# Editing a minibinder against peptidoglycan-associated lipoprotein

The starting design is a 66-residue minibinder with one helix and five strands. It has no well-defined position on its target, peptidoglycan-associated lipoprotein from Pseudomonadota. All structures and binding effects here, however plausible, are computed rather than measured.

Target: MRNVKSIAFIISSAALLAACSSPVKVTEPAPVVESKPTDTTPQADNTRSVAPVETKSLDPLDDPQGVLAQRSVYFDFDSYVVREDGKSVVSNHAGYLTKNTSRNILVQGNTDERGGAEYNLALGQKRAEAVKRSLVALGVSDAQVEAVSLGKEKPKATGSNEEAWAQNRRADIVYK

Starting design: QVYDYEFESKEAFYEALEYFKENARELYIDDGRYIAYFIWTDENGNRYLVRLFSEDGRFYMRLYEL

This is the structural model for those sequences.
């Protein structure tokens, strides 16, 4: 009874992994001492400002108008060559990753629906690896980047037409 | 979402491998890094790409949410 439950439980709780046998979490080193940069002390008035404390600046990853908001690199049909319009995306993320060496990413390679699942898994892997190589060539540590293929299994757009297929031919940069 | 799991033993790893071979669609890709790939749907209908692999004598499963 417990044997079936134990395998099924591990698999059924995949969303919660590492419950009993996988204790290794990437330890986020959070001891960045945030120096408080303020300071021009306002000698202003009698208003007792108890602490309008700016706890920190926003993470550039969370800026929807920043250069890191673009997380996808697109490919031509049956190609794993990073296009010119993807090079700035790669460069911007490389700039962030080299300054934030504790950050890790997945590069998830994707394809459109045409072709078999195994072919597309291989093509997606080549797309992800091409982006990874570009990041590493720009100074990102190999250890910060995992390249993985999702093949055709996670479409961004639906439809059997070039507009949808072009959106699906992509590699996504996913921060862990 | 990505989920990581380290198996307690080789035997536990092969039990999981047999489970996925019977309960998921196996895909093959020769990338030199992973032993097996599966497209798996859990009891709640969530889909995952599952990678089973070994490294330095230890055994792992990694799930990528689809």
């Amino acid at each position: 009874m417990r044997n079936v439950k134990s395998i099924a439980f591990i698999i059924s709780s995949a969303a919660l992994l590492a419950a009993c046998s996988s204790p290794v979490k990437v330890t986020e080193p959070a001891p960045v001492v945030e120096s408080k940069p303020t300071d021009t002390t306002p000698q202003a008035d009698n208003t007792r400002s108890v602490a309008p404390v700016e706890t920190k600046s926003l993470d550039p990853l969370d800026d929807p108008q920043g250069v890191l908001a673009q997380r996808s690199v697109y490919f031509d049909f049956d190609s794993y060559v990073v296009r010119e319009d993807g090079k700035s995306v790669v460069s911007n993320h490389a700039g962030y990753l080299t300054k934030n060496t504790s950050r890790n990413i997945l590069v998830q390679g994707n394809t459109d629906e045409r072709g078999g699942a195994e072919y597309n898994l291989a093509l997606g892997q080549k797309r992800a690896e091409a982006v990874k190589r570009s990041l590493v060539a720009l100074g990102v540590s190999d250890a910060q980047v995992e390249a993985v293929s999702l093949g055709k299994e996670k479409p961004k757009a639906t439809g059997s037409n070039e507009e949808a297929w072009a959106q699906n031919r992509r590699a996504d940069i996913v921060y862990k | 979402q990505v989920y990581d799991y380290e198996f307690e033993s080789k035997e536990a790893f092969y039990e999981a491998l047999e489970y996925f071979k019977e309960n998921a669609r196996e895909l093959y890709i020769d990338d030199g890094r992973y032993i097996a790939y599966f497209i798996w749907t859990d009891e709640n209908g969530n889909r995952y790409l599952v990678r089973l692999f070994s490294e330095d004598g230890r055994f792992y499963m990694r799930l990528y949410e689809l």

Each variant is built from and compared with the parent, the best design so far. Edited positions always belong to the binder.

## Y5S + I29E

The predicted verdict on Y5S + I29E is detrimental. The edits remove an aromatic ring from strand 1 and put a charge on strand 2. Neither design docks convincingly, so contacts cannot explain the decline.

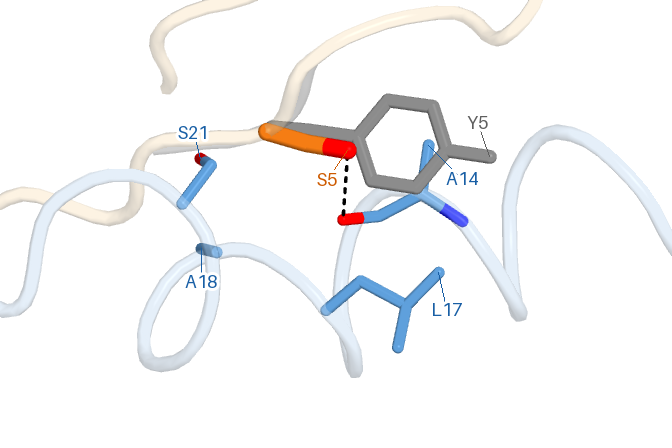
Y5S near target Leu17 and Ala18, with the old binder laid onto the new pose, the old side chain gray, the new orange and target residues blue. Each close-up shows one of several predicted models, with close polar atoms joined by dashes; the description keeps to bonds found in a majority of the models.

## F20L + R62K

One would expect F20L + R62K to bind far more tightly than the parent. A defined pose appears: Leu20, on the helix, packs against target Ile11, and Lys62, on strand 5, forms a salt bridge with target Glu146. Hydrophobic contact and charge pairing may both help, but their shares cannot be separated. This variant becomes the parent.

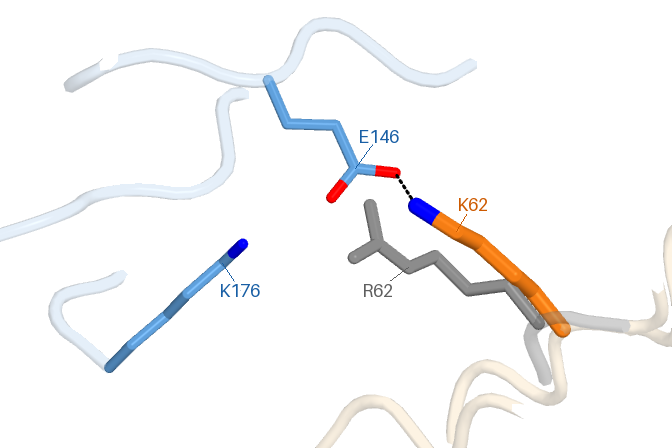
R62K with target Glu146 and Lys176.

## Y48F + L49F

With Y48F + L49F, predicted binding suffers badly. On strand 4, Tyr48 has no stable target contact in the parent, while Leu49 rests against target Leu150. The variant has no reliable pose, perhaps because a ring at 49 crowds that contact, though the lost Tyr48 hydroxyl could also matter.

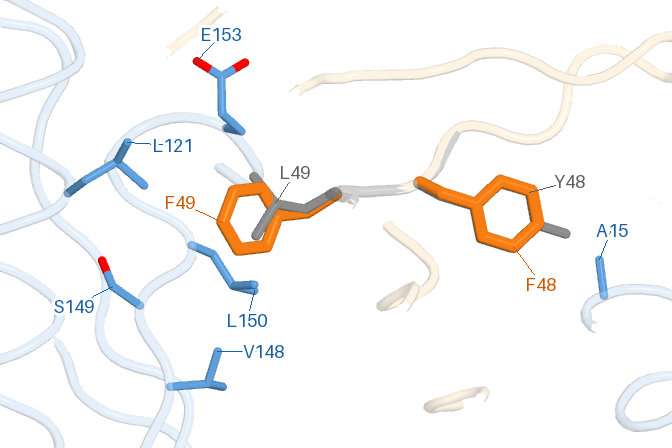
Y48F + L49F laid onto the parent's pose, near target Val148, Leu150 and Glu153.

## Y37N + E65S

Predicted binding after Y37N + E65S is sharply reduced. Tyr37, on strand 3, lies against target Leu121, whereas Glu65, on strand 5, only grazes target Lys154. The variant no longer docks clearly. Small, polar asparagine is probably a poor substitute for a ring covering leucine.

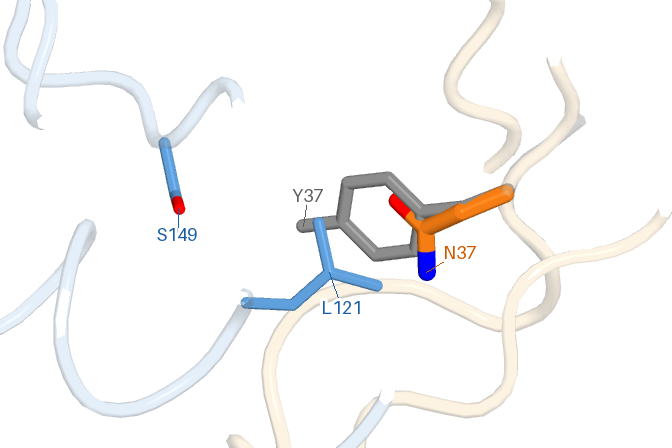
Y37N laid onto the parent's pose, near target Leu121 and Ser149.

## W40K + E65V

In short, W40K + E65V is predicted to bind worse. The pose shifts, with Lys40 on strand 3 still meeting target Ile11 and Val65 brushing target Ala18 and Lys154. Lysine offers isoleucine less nonpolar surface than tryptophan does, which may contribute.

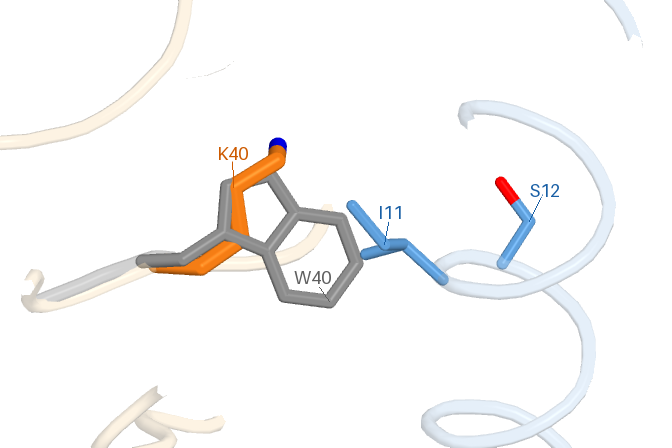
W40K with target Ile11 and Ser12.

## Y28R + Y37W

With Y28R + Y37W, binding is expected to fall far below the parent's. The parent sets Tyr28, on strand 2, against target Glu118 and Tyr37 against target Leu121; the variant has no dependable pose. Arginine could in principle pair with the glutamate, but any such benefit is outweighed, possibly by tryptophan's bulk.

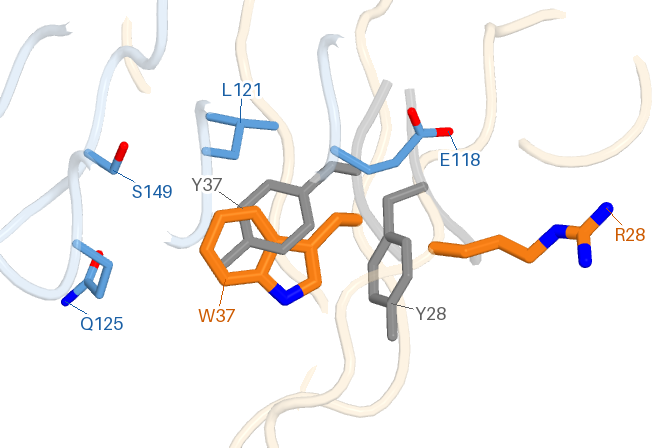
Y28R + Y37W with target Glu118, Leu121 and Gln125.

## Y19A + L27F

The predicted verdict on Y19A + L27F is strongly detrimental. In the parent, Tyr19 on the helix covers target Val4, Ile7, Ala8 and Ile11, and Leu27 on strand 2 meets target Ala117 and Glu153. The defined pose disappears. Alanine cannot span that hydrophobic patch, and phenylalanine may fit the second site poorly.

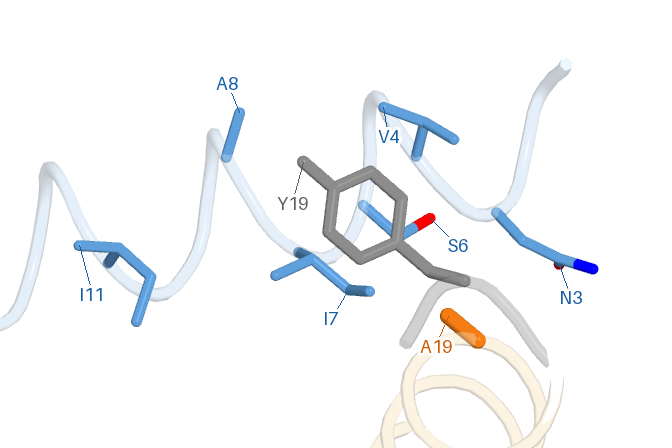
Y19A with target Val4, Ile7, Ala8 and Ile11.

## R25S + L27A + Y28V

One would expect R25S + L27A + Y28V to bind far more weakly. Three strand 2 side chains shrink, and no clear pose remains. Serine cannot reproduce Arg25's salt bridge with target Glu153, and positions 27 and 28 offer less surface to target Ala117, Glu118 and Glu153. No single edit can be blamed.

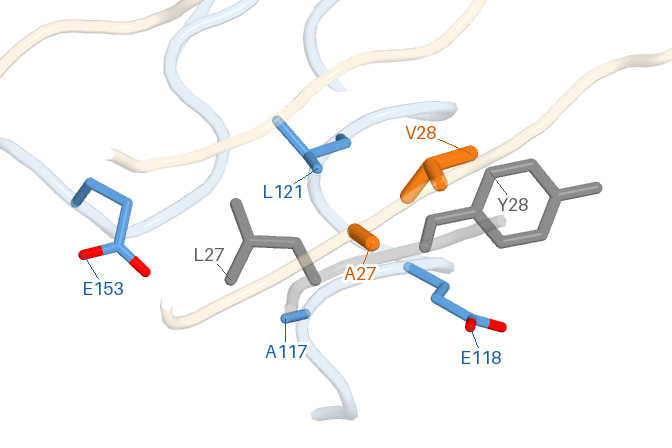
L27A + Y28V with target Ala117, Glu118, Leu121 and Glu153.

## Q1S + E26A

With Q1S + E26A, predicted binding improves. Gln1 has no lasting target contact, while Ser1 lightly touches target Leu106 and Glu146; position 26 makes none before or after. The pose shifts, so that binder Leu66 gains target Glu153 and binder Val2 leaves target Leu106. The benefit may come from this repositioning. Both edits carry forward into the new parent.

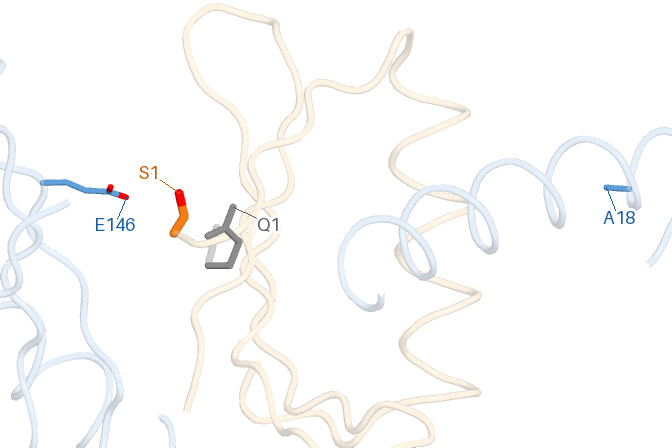
Q1S with target Ala18 and Glu146.

## E43Q + L63Y

Predicted binding after E43Q + L63Y is greatly reduced. On strand 5, position 63 trades target Val4 for Ile7 and Ala8, while the previously unengaged loop position 43 skims target Asn3. In the shifted pose, binder Trp40 gains target Ile10, but binder Leu27 and Leu66 lose target Ala117 and Glu153, respectively. The larger tyrosine may push the binder away from better contacts.

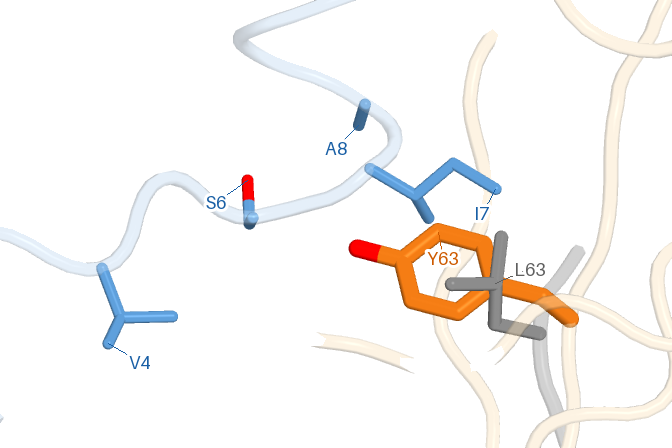
L63Y with target Val4, Ile7 and Ala8.

## L49I + F59W + E65D

In short, L49I + F59W + E65D is predicted to bind much worse. Ile49 keeps target Leu150 and adds Glu153, Asp65 replaces a glancing contact with a backbone hydrogen bond to target Lys154, and position 59 stays unengaged. As the pose shifts, binder Glu15 meets target Ile7, binder Arg51 pairs with target Glu146, and binder Leu27 loses target Ala117. These mostly added contacts do not explain the decline.

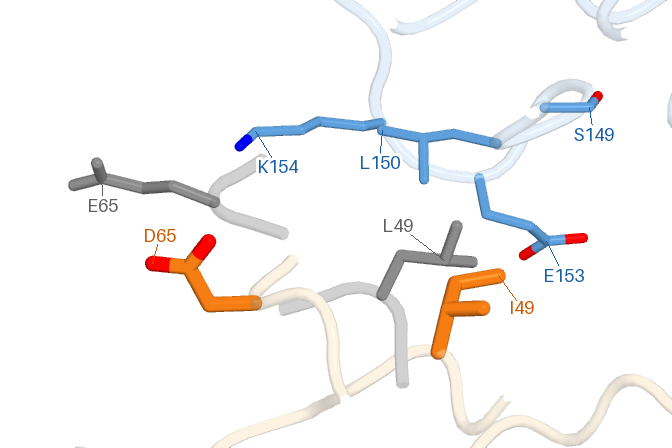
L49I + E65D with target Leu150, Glu153 and Lys154.

## Y5V + Y37L

With Y5V + Y37L, binding is expected to drop steeply. Val5 gives up tyrosine's faint contacts with target Ala8 and Ser12. The binder adopts a different pose, with Leu37 on target Leu150 and Glu153 instead of Leu121. Every replacement of Tyr37 so far accompanies a large loss, suggesting that its shape matters, although none is tested alone.

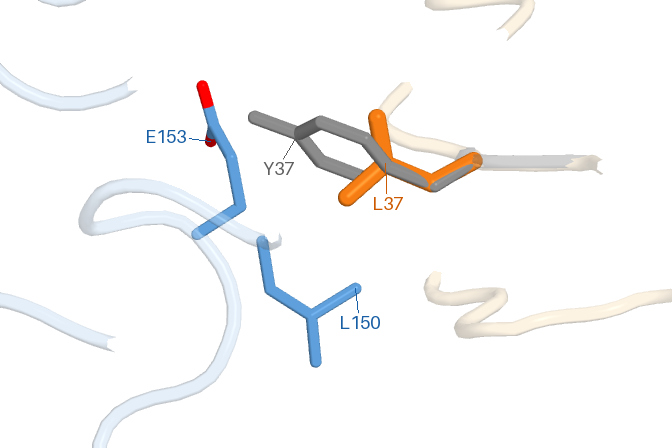
Y37L near target Leu150 and Glu153, with the old binder laid onto the new pose.

## L27K + E65R + L66E

The predicted verdict on L27K + E65R + L66E is severely detrimental. No settled pose survives. Charges replace Leu27, which contacts target Ala117 and Glu153, and Leu66, which contacts target Leu150 and Glu153. Repulsion may add to the lost packing, since Glu66 would lie near target Glu153 and Arg65 near target Lys154.

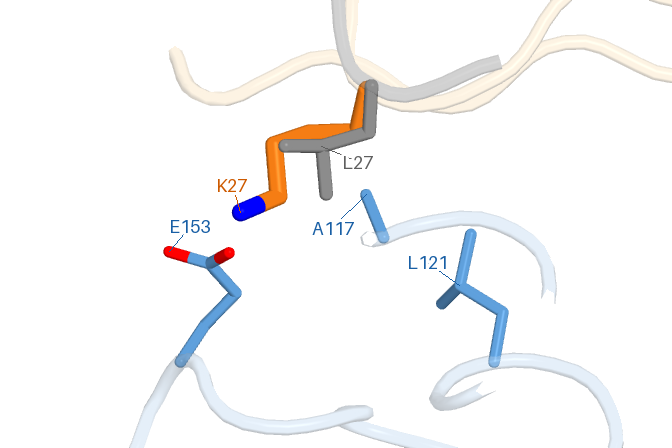
L27K laid onto the parent's pose, near target Ala117, Leu121 and Glu153.

## L49N + K62V + Y64F

One would expect L49N + K62V + Y64F to bind much less tightly. The variant lacks a credible pose. In the parent, Tyr64 on strand 5 rests on target Leu106 and Val148 and hydrogen-bonds to target Glu146, the partner of Lys62. Valine and phenylalanine can supply neither polar interaction, and asparagine probably suits target Leu150 less well than Leu49 does.

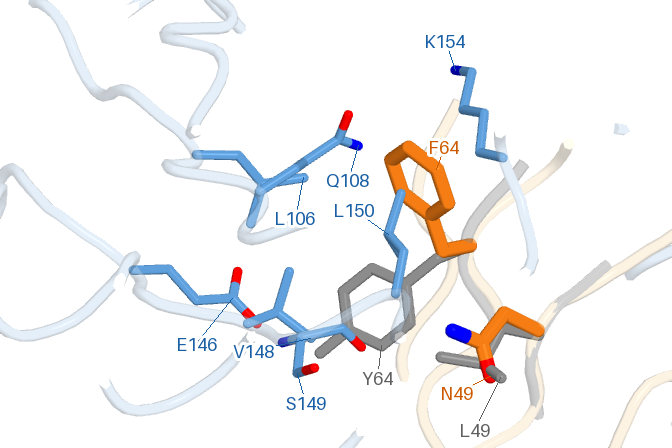
L49N + Y64F laid onto the parent's pose, near target Leu106, Glu146, Val148 and Leu150.

## Y28V + I39V + N46D

With Y28V + I39V + N46D, predicted binding improves. Val28 keeps contact with target Glu118 and adds Leu121. Val39, on strand 3, meets target Glu153 as isoleucine does, and position 46 remains unengaged. Compact, strand-favoring valine may seat better against the target helix. Y28V also appears in a much weaker variant above, suggesting that the loss there involves R25S or L27A. This variant becomes the parent.

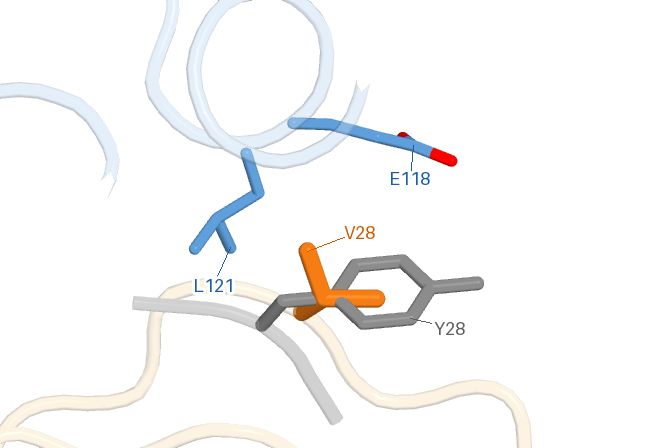
Y28V with target Glu118 and Leu121.

## L27V + D31F

Predicted binding after L27V + D31F is reduced. Leu27 reaches target Ala117, Leu121 and Glu153, but in the shifted pose Val27 retains only Leu121. Loop position 31 makes no consistent contact either way. Valine is plausibly too short for this site, and the parent is kept.

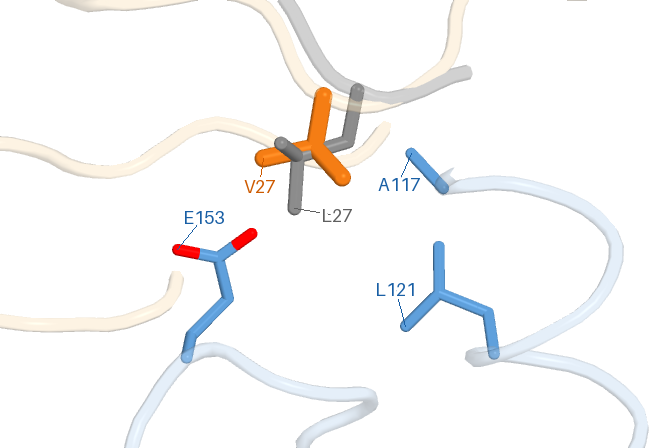
L27V with target Ala117, Leu121 and Glu153.

## The best design

The best design carries Q1S + F20L + E26A + Y28V + I39V + N46D + R62K. It has a well-defined modelled interface and is predicted to bind far better than the start.

Final design: SVYDYEFESKEAFYEALEYLKENARALVIDDGRYIAYFVWTDENGDRYLVRLFSEDGRFYMKLYEL

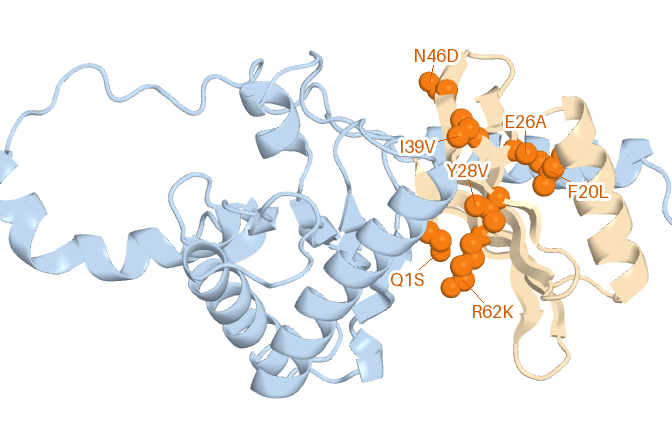
The final complex, with the target pale blue, the binder pale orange and side chains that differ from the start as orange spheres.

## What the target wants

The predictions favor hydrophobic coverage of several target patches. Binder Tyr19 covers target Ile7 and Ile11, with binder Met61 also on Ile11. Around target Ala117, Glu118 and Leu121, the favored binder set is leucine at 27, a compact valine at 28 and tyrosine at 37. Binder Leu49 and Leu66 cover target Leu150, while Val39 and Leu66 lie against target Glu153.

Two target glutamates take polar partners. Glu146 receives a salt bridge from binder Lys62 and a hydrogen bond from binder Tyr64, whose ring covers target Leu106 and Val148. Glu153 pairs with binder Arg25 and accepts a backbone hydrogen bond from binder Arg47.

Since all edits come in groups, preferences at single positions remain inferences. The predictions argue against replacing binder Leu27, Tyr37 or Leu49, shrinking Tyr19, enlarging Leu63, putting charges on the hydrophobic contacts, or removing the glutamates' partners. Every variant that changes binder Glu65 also fares worse despite its marginal contact, and extra contacts alone do not ensure better predicted binding.